Side-chain replacements in a minibinder for a Cohnella WG repeat-containing protein

The target, a WG repeat-containing protein from Cohnella or possibly one domain of it, had this sequence: MEQSTGVFGFLNAKGEWAIPALYEEGYAFSDGLAAVVKDGAVQFIDKTGKPVLETDYDDVGDFSEGLAAFEQDGKYGYINKKGAVVIEPTFDQADAFKNGLAHAIKGGWEGLINAKGAFVVKKAYVSPASSE

The 93-residue binder began as: RRRGPEFEVDLARLRAAAPSREEDLPEEVRRRLEEEGPENVAELFRQNPALLARFLRALRDAPDFLLAVRVERREDGSEVLVLRLPADFRAPQ

Predicted complex (target, then binder):
């Protein structure tokens, strides 16, 4: 069983380490920033490896269309690239924005929200087993 | 939990991939990359280390592209690259 590394870094197009392998988790750059985990903490780094946002959030999604989902106390909201909360953490699930919309679940509803956090289409959340 | 394909490439095989002996299959492969999207790109690169090497070389005109990579060591001492592509990855021209 090998566990010696599992550390992520980032290669440039020439196959060279642009950002050394320092992270417990590393995700693809998206919208100019990458989510990484270092010392158990989630942060976003720029393409030089410089921390841009350091967080105490339980989890984060990738930046997409200027916003990234974050989880705080079991709820999801969205922050911008300056770390400002744009959509308050009231969602039970929140995906990345694509074409101005994000899939989200809140209050027994699931559907697509706009960048203001309002559902533009929704239906009842399908968690019930349904069988009787 | 995050989008984007993840795949492994044997590092020794990637280094040994010799693009100078390859026949010309890039047009058909390029077309498949464009038609099938990112979910099939990881498997294509895993099966074709020479294609991955060509792709990395072609990215030299995109200096801001960075590829998330983890190196893992196998029990026999060989090394494997674990790569993560962005969820919206598109083949270069």
């Amino acid at each position: 069983m090998e566990q010696s590394t599992g550390v992520f870094g980032f290669l440039n197009a020439k196959g060279e380490w642009a950002i050394p392998a320092l992270y417990e988790e590393g995700y693809a750059f998206s919208d100019g920033l990458a989510a990484v985990v270092k010392d158990g903490a989630v942060q976003f780094i720029d393409k030089t490896g410089k921390p841009v946002l350091e967080t105490d959030y339980d989890d984060v999604g990738d930046f997409s269309e200027g916003l990234a989902a974050f989880e705080q106390d079991g709820k999801y909201g969205y922050i911008n690239k300056k770390g400002a909360v744009v959509i308050e953490p009231t969602f039970d699930q929140a995906d990345a924005f694509k074409n101005g919309l994000a899939h989200a679940i809140k209050g027994g509803w699931e559907g697509l929200i706009n960048a203001k956090g309002a559902f533009v289409v929704k239906k009842a959340y399908v968690s019930p087993a349904s069988s009787e | 939990r995050r989008r984007g394909p993840e795949f492994e490439v044997d590092l020794a095989r990637l280094r040994a991939a010799a693009p100078s002996r390859e026949e010309d299959l890039p047009e058909e492969v390029r077309r498949r990359l464009e038609e099938e999207g990112p979910e099939n790109v990881a498997e294509l690169f895993r099966q074709n280390p020479a294609l991955l090497a060509r792709f990395l070389r072609a990215l030299r005109d995109a200096p801001d592209f960075l590829l998330a990579v983890r190196v893992e060591r196998r029990e026999d001492g060989s090394e494997v690259l674990v790569l993560r592509l962005p969820a919206d990855f598109r083949a270069p021209q």

The site centred on a target strand, Phe8 to Leu11, with Trp17, Glu25, Tyr27, Phe29 and Lys47 nearby. The binder's second strand paired with it through backbone hydrogen bonds, Leu67 to target Leu11 and Val69 to target Gly9. Every structure and binding outcome here was computed, and none was measured. Each variant carried replacements in the binder and was compared with the parent sequence, the best design up to that point.

With proline in place of Arg70, the binder's predicted hold on the target loosened. The arginine had lain against target Gly6, Val7 and Phe8, and the variant had no reliable pose. Proline lacks an amide hydrogen and restricts the backbone, so it probably distorted the pairing strand.

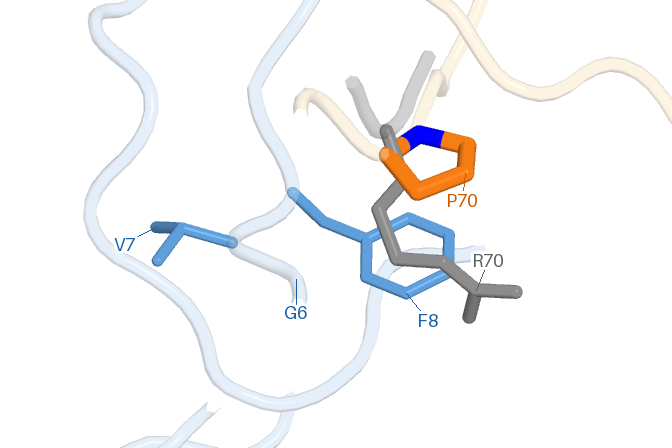
Proline in place of Arg70 near target Gly6, Val7 and Phe8, with the old side chain gray, the new orange and target residues blue. In every panel, a dashed line is a polar contact in that particular model; the text follows the consensus of the predictions, so the two can differ.

For tryptophan in place of Leu56, alanine in place of Leu67 and methionine in place of Val69, the predicted result was a loss. Helical Leu56 had grazed target Ala13, and Val69 had rested on target Leu11 and Trp17. No convincing complex emerged, and no single replacement could be blamed.

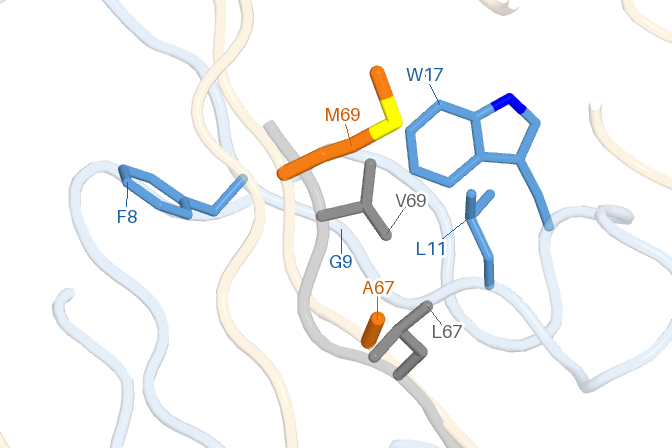
Methionine at 69 and alanine at 67 beside target Gly9, Leu11 and Trp17.

When the binder carried serine in place of Asp64, histidine in place of Leu66 and glutamine in place of Pro86, its predicted affinity fell. These loop residues had met the target at Lys47 (Asp64), at Phe10, Asn12, Phe29 and Lys47 (Leu66), and at Ala28 (Pro86). The new pose was uncertain, but polar groups plausibly suited the nonpolar surfaces poorly.

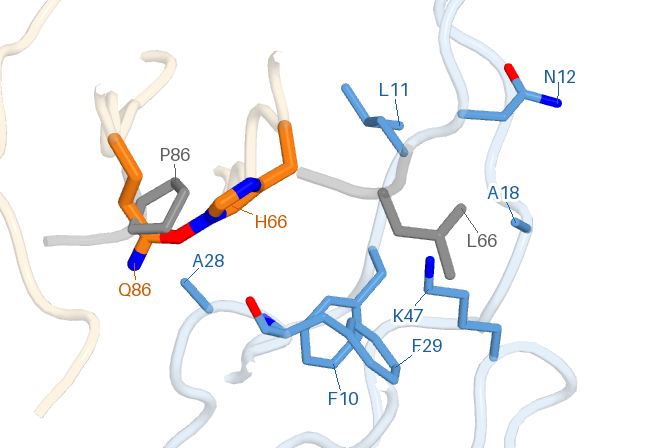
Histidine at 66 and glutamine at 86, laid onto the earlier pose, near target Phe10, Ala28 and Phe29.

The variant with leucine in place of Val69 was predicted to be affinity-lowering. It could not be placed with confidence, although it added only one carbon. The space against target Leu11 and Trp17 may have been too tight for a longer side chain.

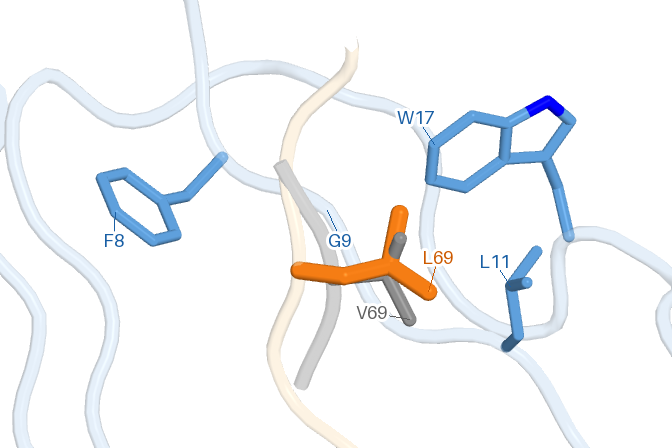
Leucine in place of Val69 beside target Gly9, Leu11 and Trp17.

Given glutamates in place of Leu67 and Ala68 and phenylalanine in place of Arg84, the complex was expected to form less readily. Ala68 had sat on target Phe10, while Arg84 had touched target Phe8 and Tyr27, made a salt bridge with Glu25 and hydrogen-bonded to the Gly26 backbone. Phenylalanine could supply neither polar bond, and charge beside Phe10 was probably costly, but no dependable pose was available to check.

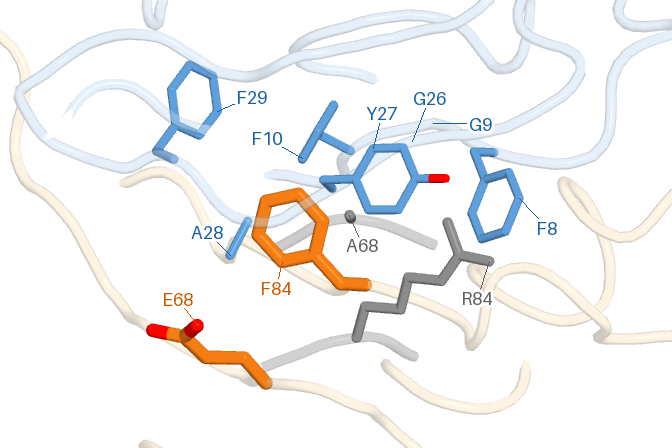
Phenylalanine at 84 and glutamate at 68 near target Phe8, Phe10 and Tyr27.

With tyrosine in place of Arg2, the predicted hold stayed about the same, though the pose was doubtful. This loop arginine had only brushed target Tyr27, so there may have been little to lose. The parent sequence was retained.

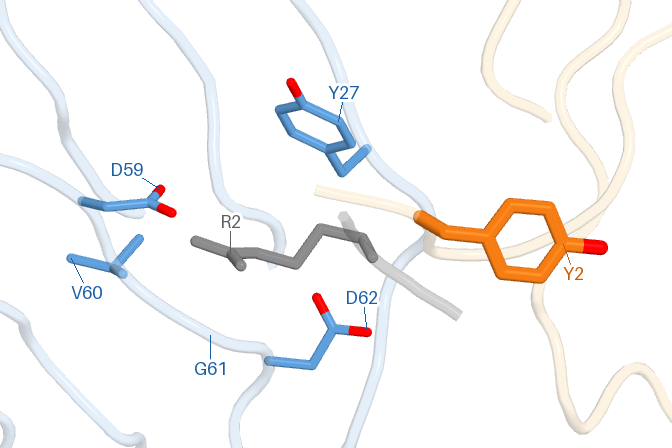
Tyrosine in place of Arg2 near target Tyr27 and Asp59 to Asp62.

For asparagine in place of Arg2, lysine in place of Leu67 and proline in place of Leu85, the computed outcome was a loss, with no trustworthy pose. Leu67 had bonded to the target through its backbone, and Leu85 had scarcely reached target Ala28. With so little side-chain contact at stake, disturbance of the binder's own fold was one possibility.

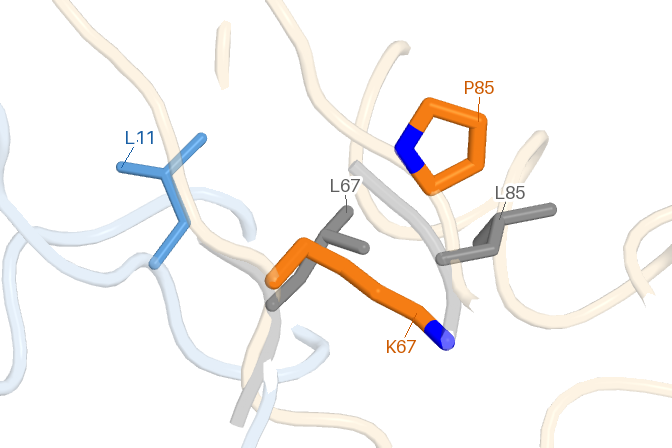
Lysine at 67 and proline at 85, shown with target Leu11.

When the binder carried aspartate in place of Val69, tyrosine in place of Arg73 and methionine in place of Pro86, its expected affinity dropped. Arg73 had been marginal, skimming target Thr5, and no clear binding arrangement was found. A carboxylate against target Leu11 and Trp17 was a likely liability, though it was not tested alone.

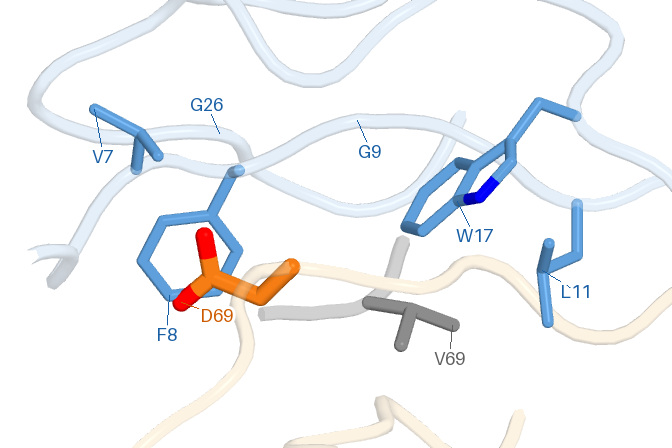
Aspartate in place of Val69, laid onto the earlier pose, near target Leu11 and Trp17.

The variant with arginine in place of Leu81 was predicted to be affinity-enhancing and became the parent sequence. On the binder's third strand, leucine had made no steady target contact, whereas arginine just reached target Trp17. Elsewhere, binder Asp88 gained a salt bridge with target Lys98, and binder Arg1 stopped packing against target Asp59. Arginine can lie along an aromatic ring, but so light a touch did not fully explain the gain.

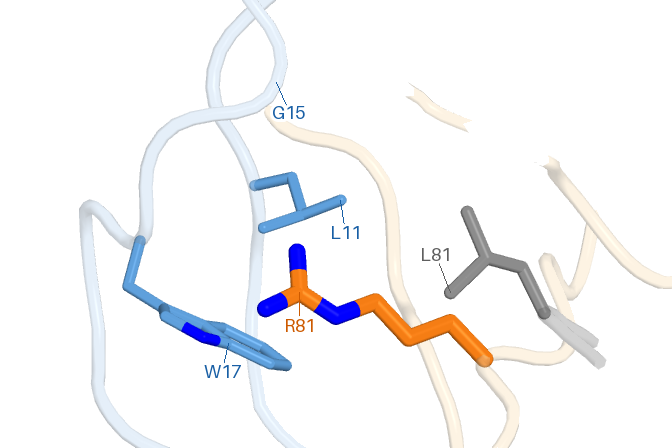
Arginine in place of Leu81 near target Leu11, Gly15 and Trp17.

Given alanines in place of Pro19 and Val69 and glycine in place of Val71, the complex was predicted to form more readily, and all three were carried forward. Ala69 preserved the backbone bond to target Gly9 and the packing on Leu11 and Trp17. Gly71 gave up a backbone bond to target Val7 and most contact with Trp17, while position 19 stayed clear of the target. Binder Ala18 now met target Lys14, and binder Leu66 met target Ile19. Smaller side chains may have let the strands settle together, although credit could not be divided.

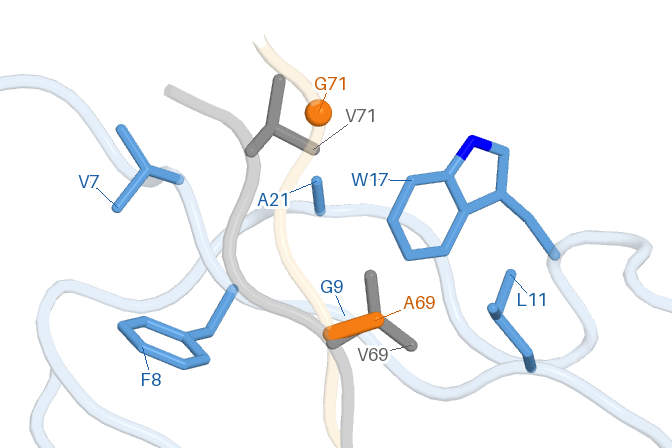
Alanine at 69 and glycine at 71 beside target Val7, Gly9, Leu11 and Trp17.

With phenylalanine in place of Leu83, the modelled hold weakened. The ring packed against target Leu11, which leucine had hardly reached, and binder Arg84 regained contact with target Tyr27. These added contacts did not account for the loss.

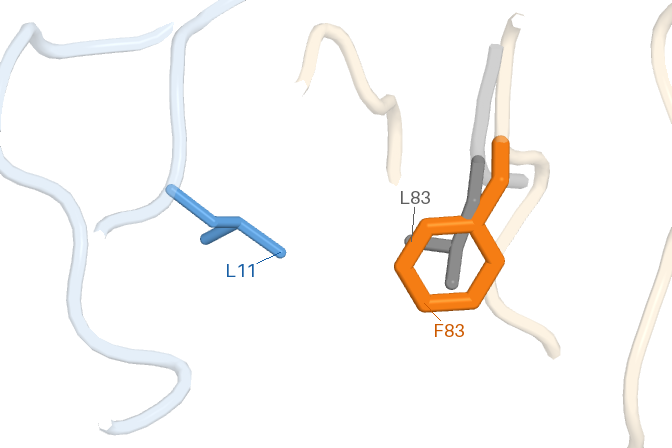
Phenylalanine in place of Leu83 beside target Leu11.

For lysine in place of Arg3, arginine in place of Leu56 and alanine in place of Leu83, the prediction was a loss. Lys3 kept the salt bridge to target Glu25, but positions 56 and 83 gave up their light contacts, and binder Asp64 lost its backbone hydrogen bond to target Lys47. New contacts from binder Arg81 to target Leu11 and Gly15 apparently did not compensate.

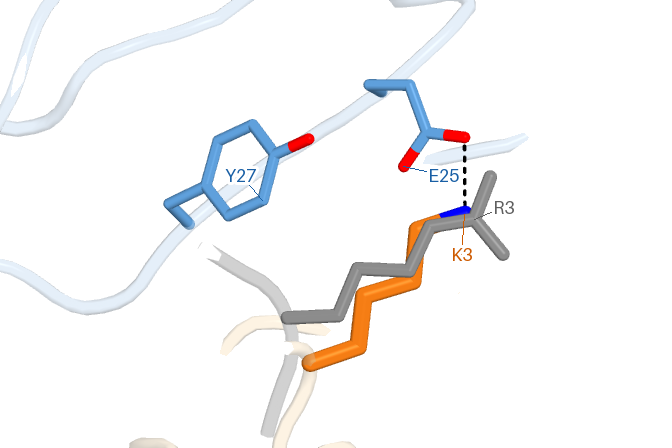
Lysine in place of Arg3 near target Glu25 and Tyr27.

When the binder carried phenylalanine in place of Ala69, its predicted affinity fell sharply, and no credible pose remained. Alanine had fitted against target Leu11 and Trp17 while bonding to Gly9. As with leucine earlier, the likely trouble was bulk, which could have forced the paired strands apart.

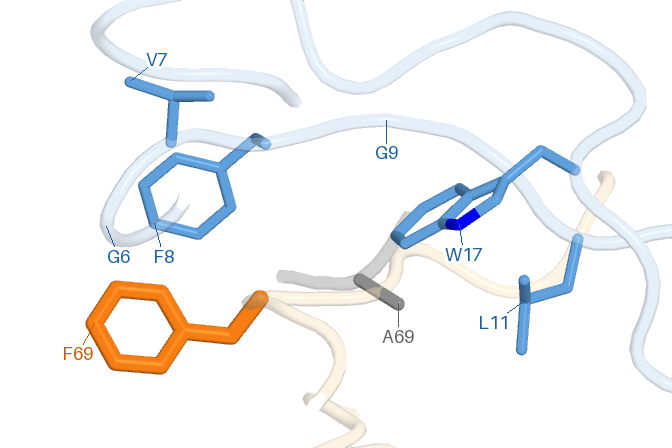
Phenylalanine in place of Ala69 among target Gly9, Leu11 and Trp17.

The variant with serine in place of Leu66 was computed to be affinity-lowering. Serine still touched target Phe10 and Phe29 but no longer reached Asn12, Ile19 or Lys47. Binder Asp64 also let go of target Lys47, although binder Pro63 gained a backbone bond to it. A small polar group seemed a poor cover for this largely hydrophobic patch.

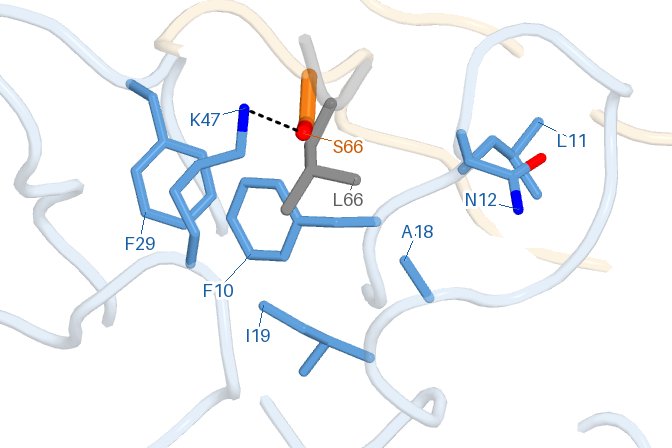
Serine in place of Leu66 near target Phe10, Ile19, Phe29 and Lys47.

Given proline in place of Arg2, leucine in place of Glu6 and alanine in place of Leu59, the complex was expected to form more readily, and this became the parent sequence. Position 2 surrendered a salt bridge it had by then formed with target Asp62, and position 59 its faint contact with target Ala13. On the first strand, Leu6 packed against target Phe8, which glutamate had merely grazed, and binder Phe65 settled onto target Asn12 and Ala13. The nonpolar packing may have outweighed the losses, but no replacement was isolated.

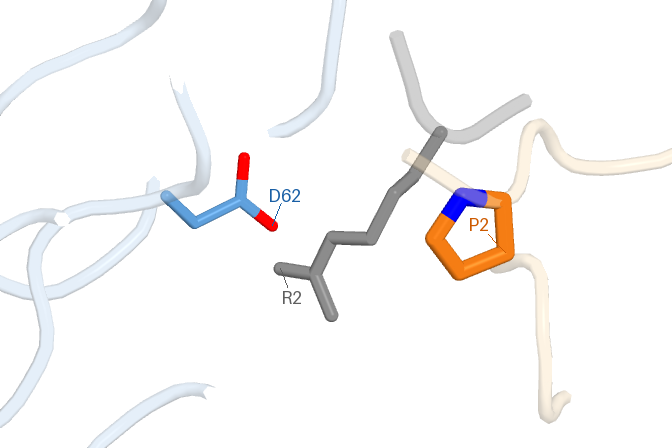
Proline in place of Arg2 near target Asp62.

With glutamate in place of binder Ala18, the predicted hold tightened, and the replacement was kept. Alanine, in the first helix, had touched target Lys14, yet glutamate made no steady target contact. Instead, binder Arg60 came against target Lys14 and binder Pro86 returned to target Ala28. The benefit may have been indirect, or a longer-range attraction to the lysine.

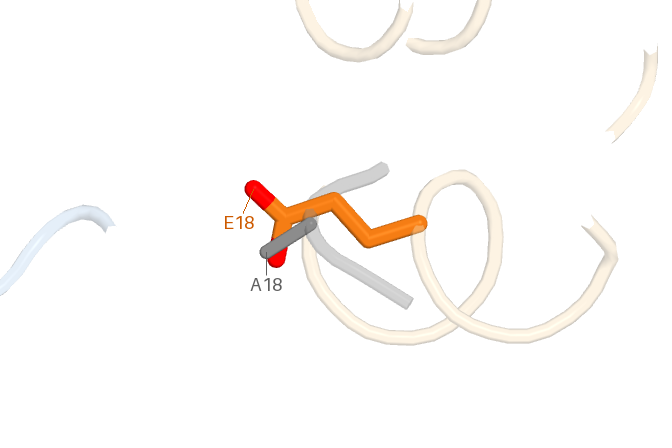
Glutamate in place of Ala18, with the old binder laid onto the new pose and no target residue close enough to draw.

This variant was the best overall, with a confidently modelled interface and far better predicted binding than the starting design. Its sequence was: RPRGPLFEVDLARLRAAEASREEDLPEEVRRRLEEEGPENVAELFRQNPALLARFLRAARDAPDFLLAARGERREDGSEVRVLRLPADFRAPQ

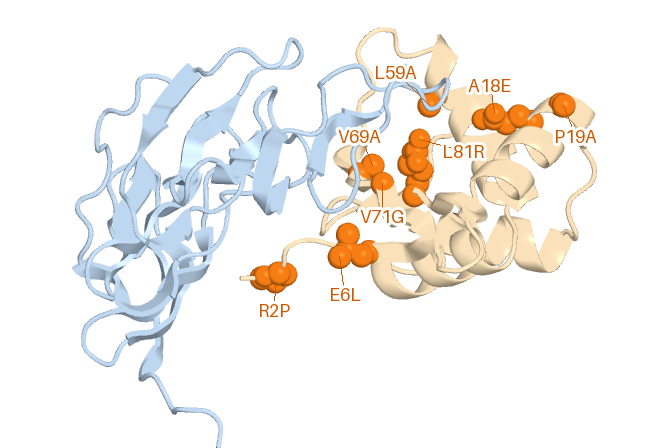
The final complex, with the target pale blue, the binder pale orange and side chains differing from the start as orange spheres.

For this target, the predictions favored a strand paired with target Gly9 and Leu11 through binder positions 69 and 67, with a small side chain such as alanine at 69. They favored leucine at 66 over target Phe10 and Phe29, and arginine at 81, which finally packed on target Leu11 and Trp17. The best model also set binder Leu6 on target Phe8 and Ala68 on target Phe10, and included three salt bridges: binder Arg3 to target Asp59, Asp64 to target Lys47 and Arg84 to target Glu25. These contacts were not tested singly. Glutamate was preferred to alanine at 18, despite lying outside the interface. The replacements to avoid, by prediction, were bulky residues at 69, proline at 70, serine at 66 and phenylalanine at 83.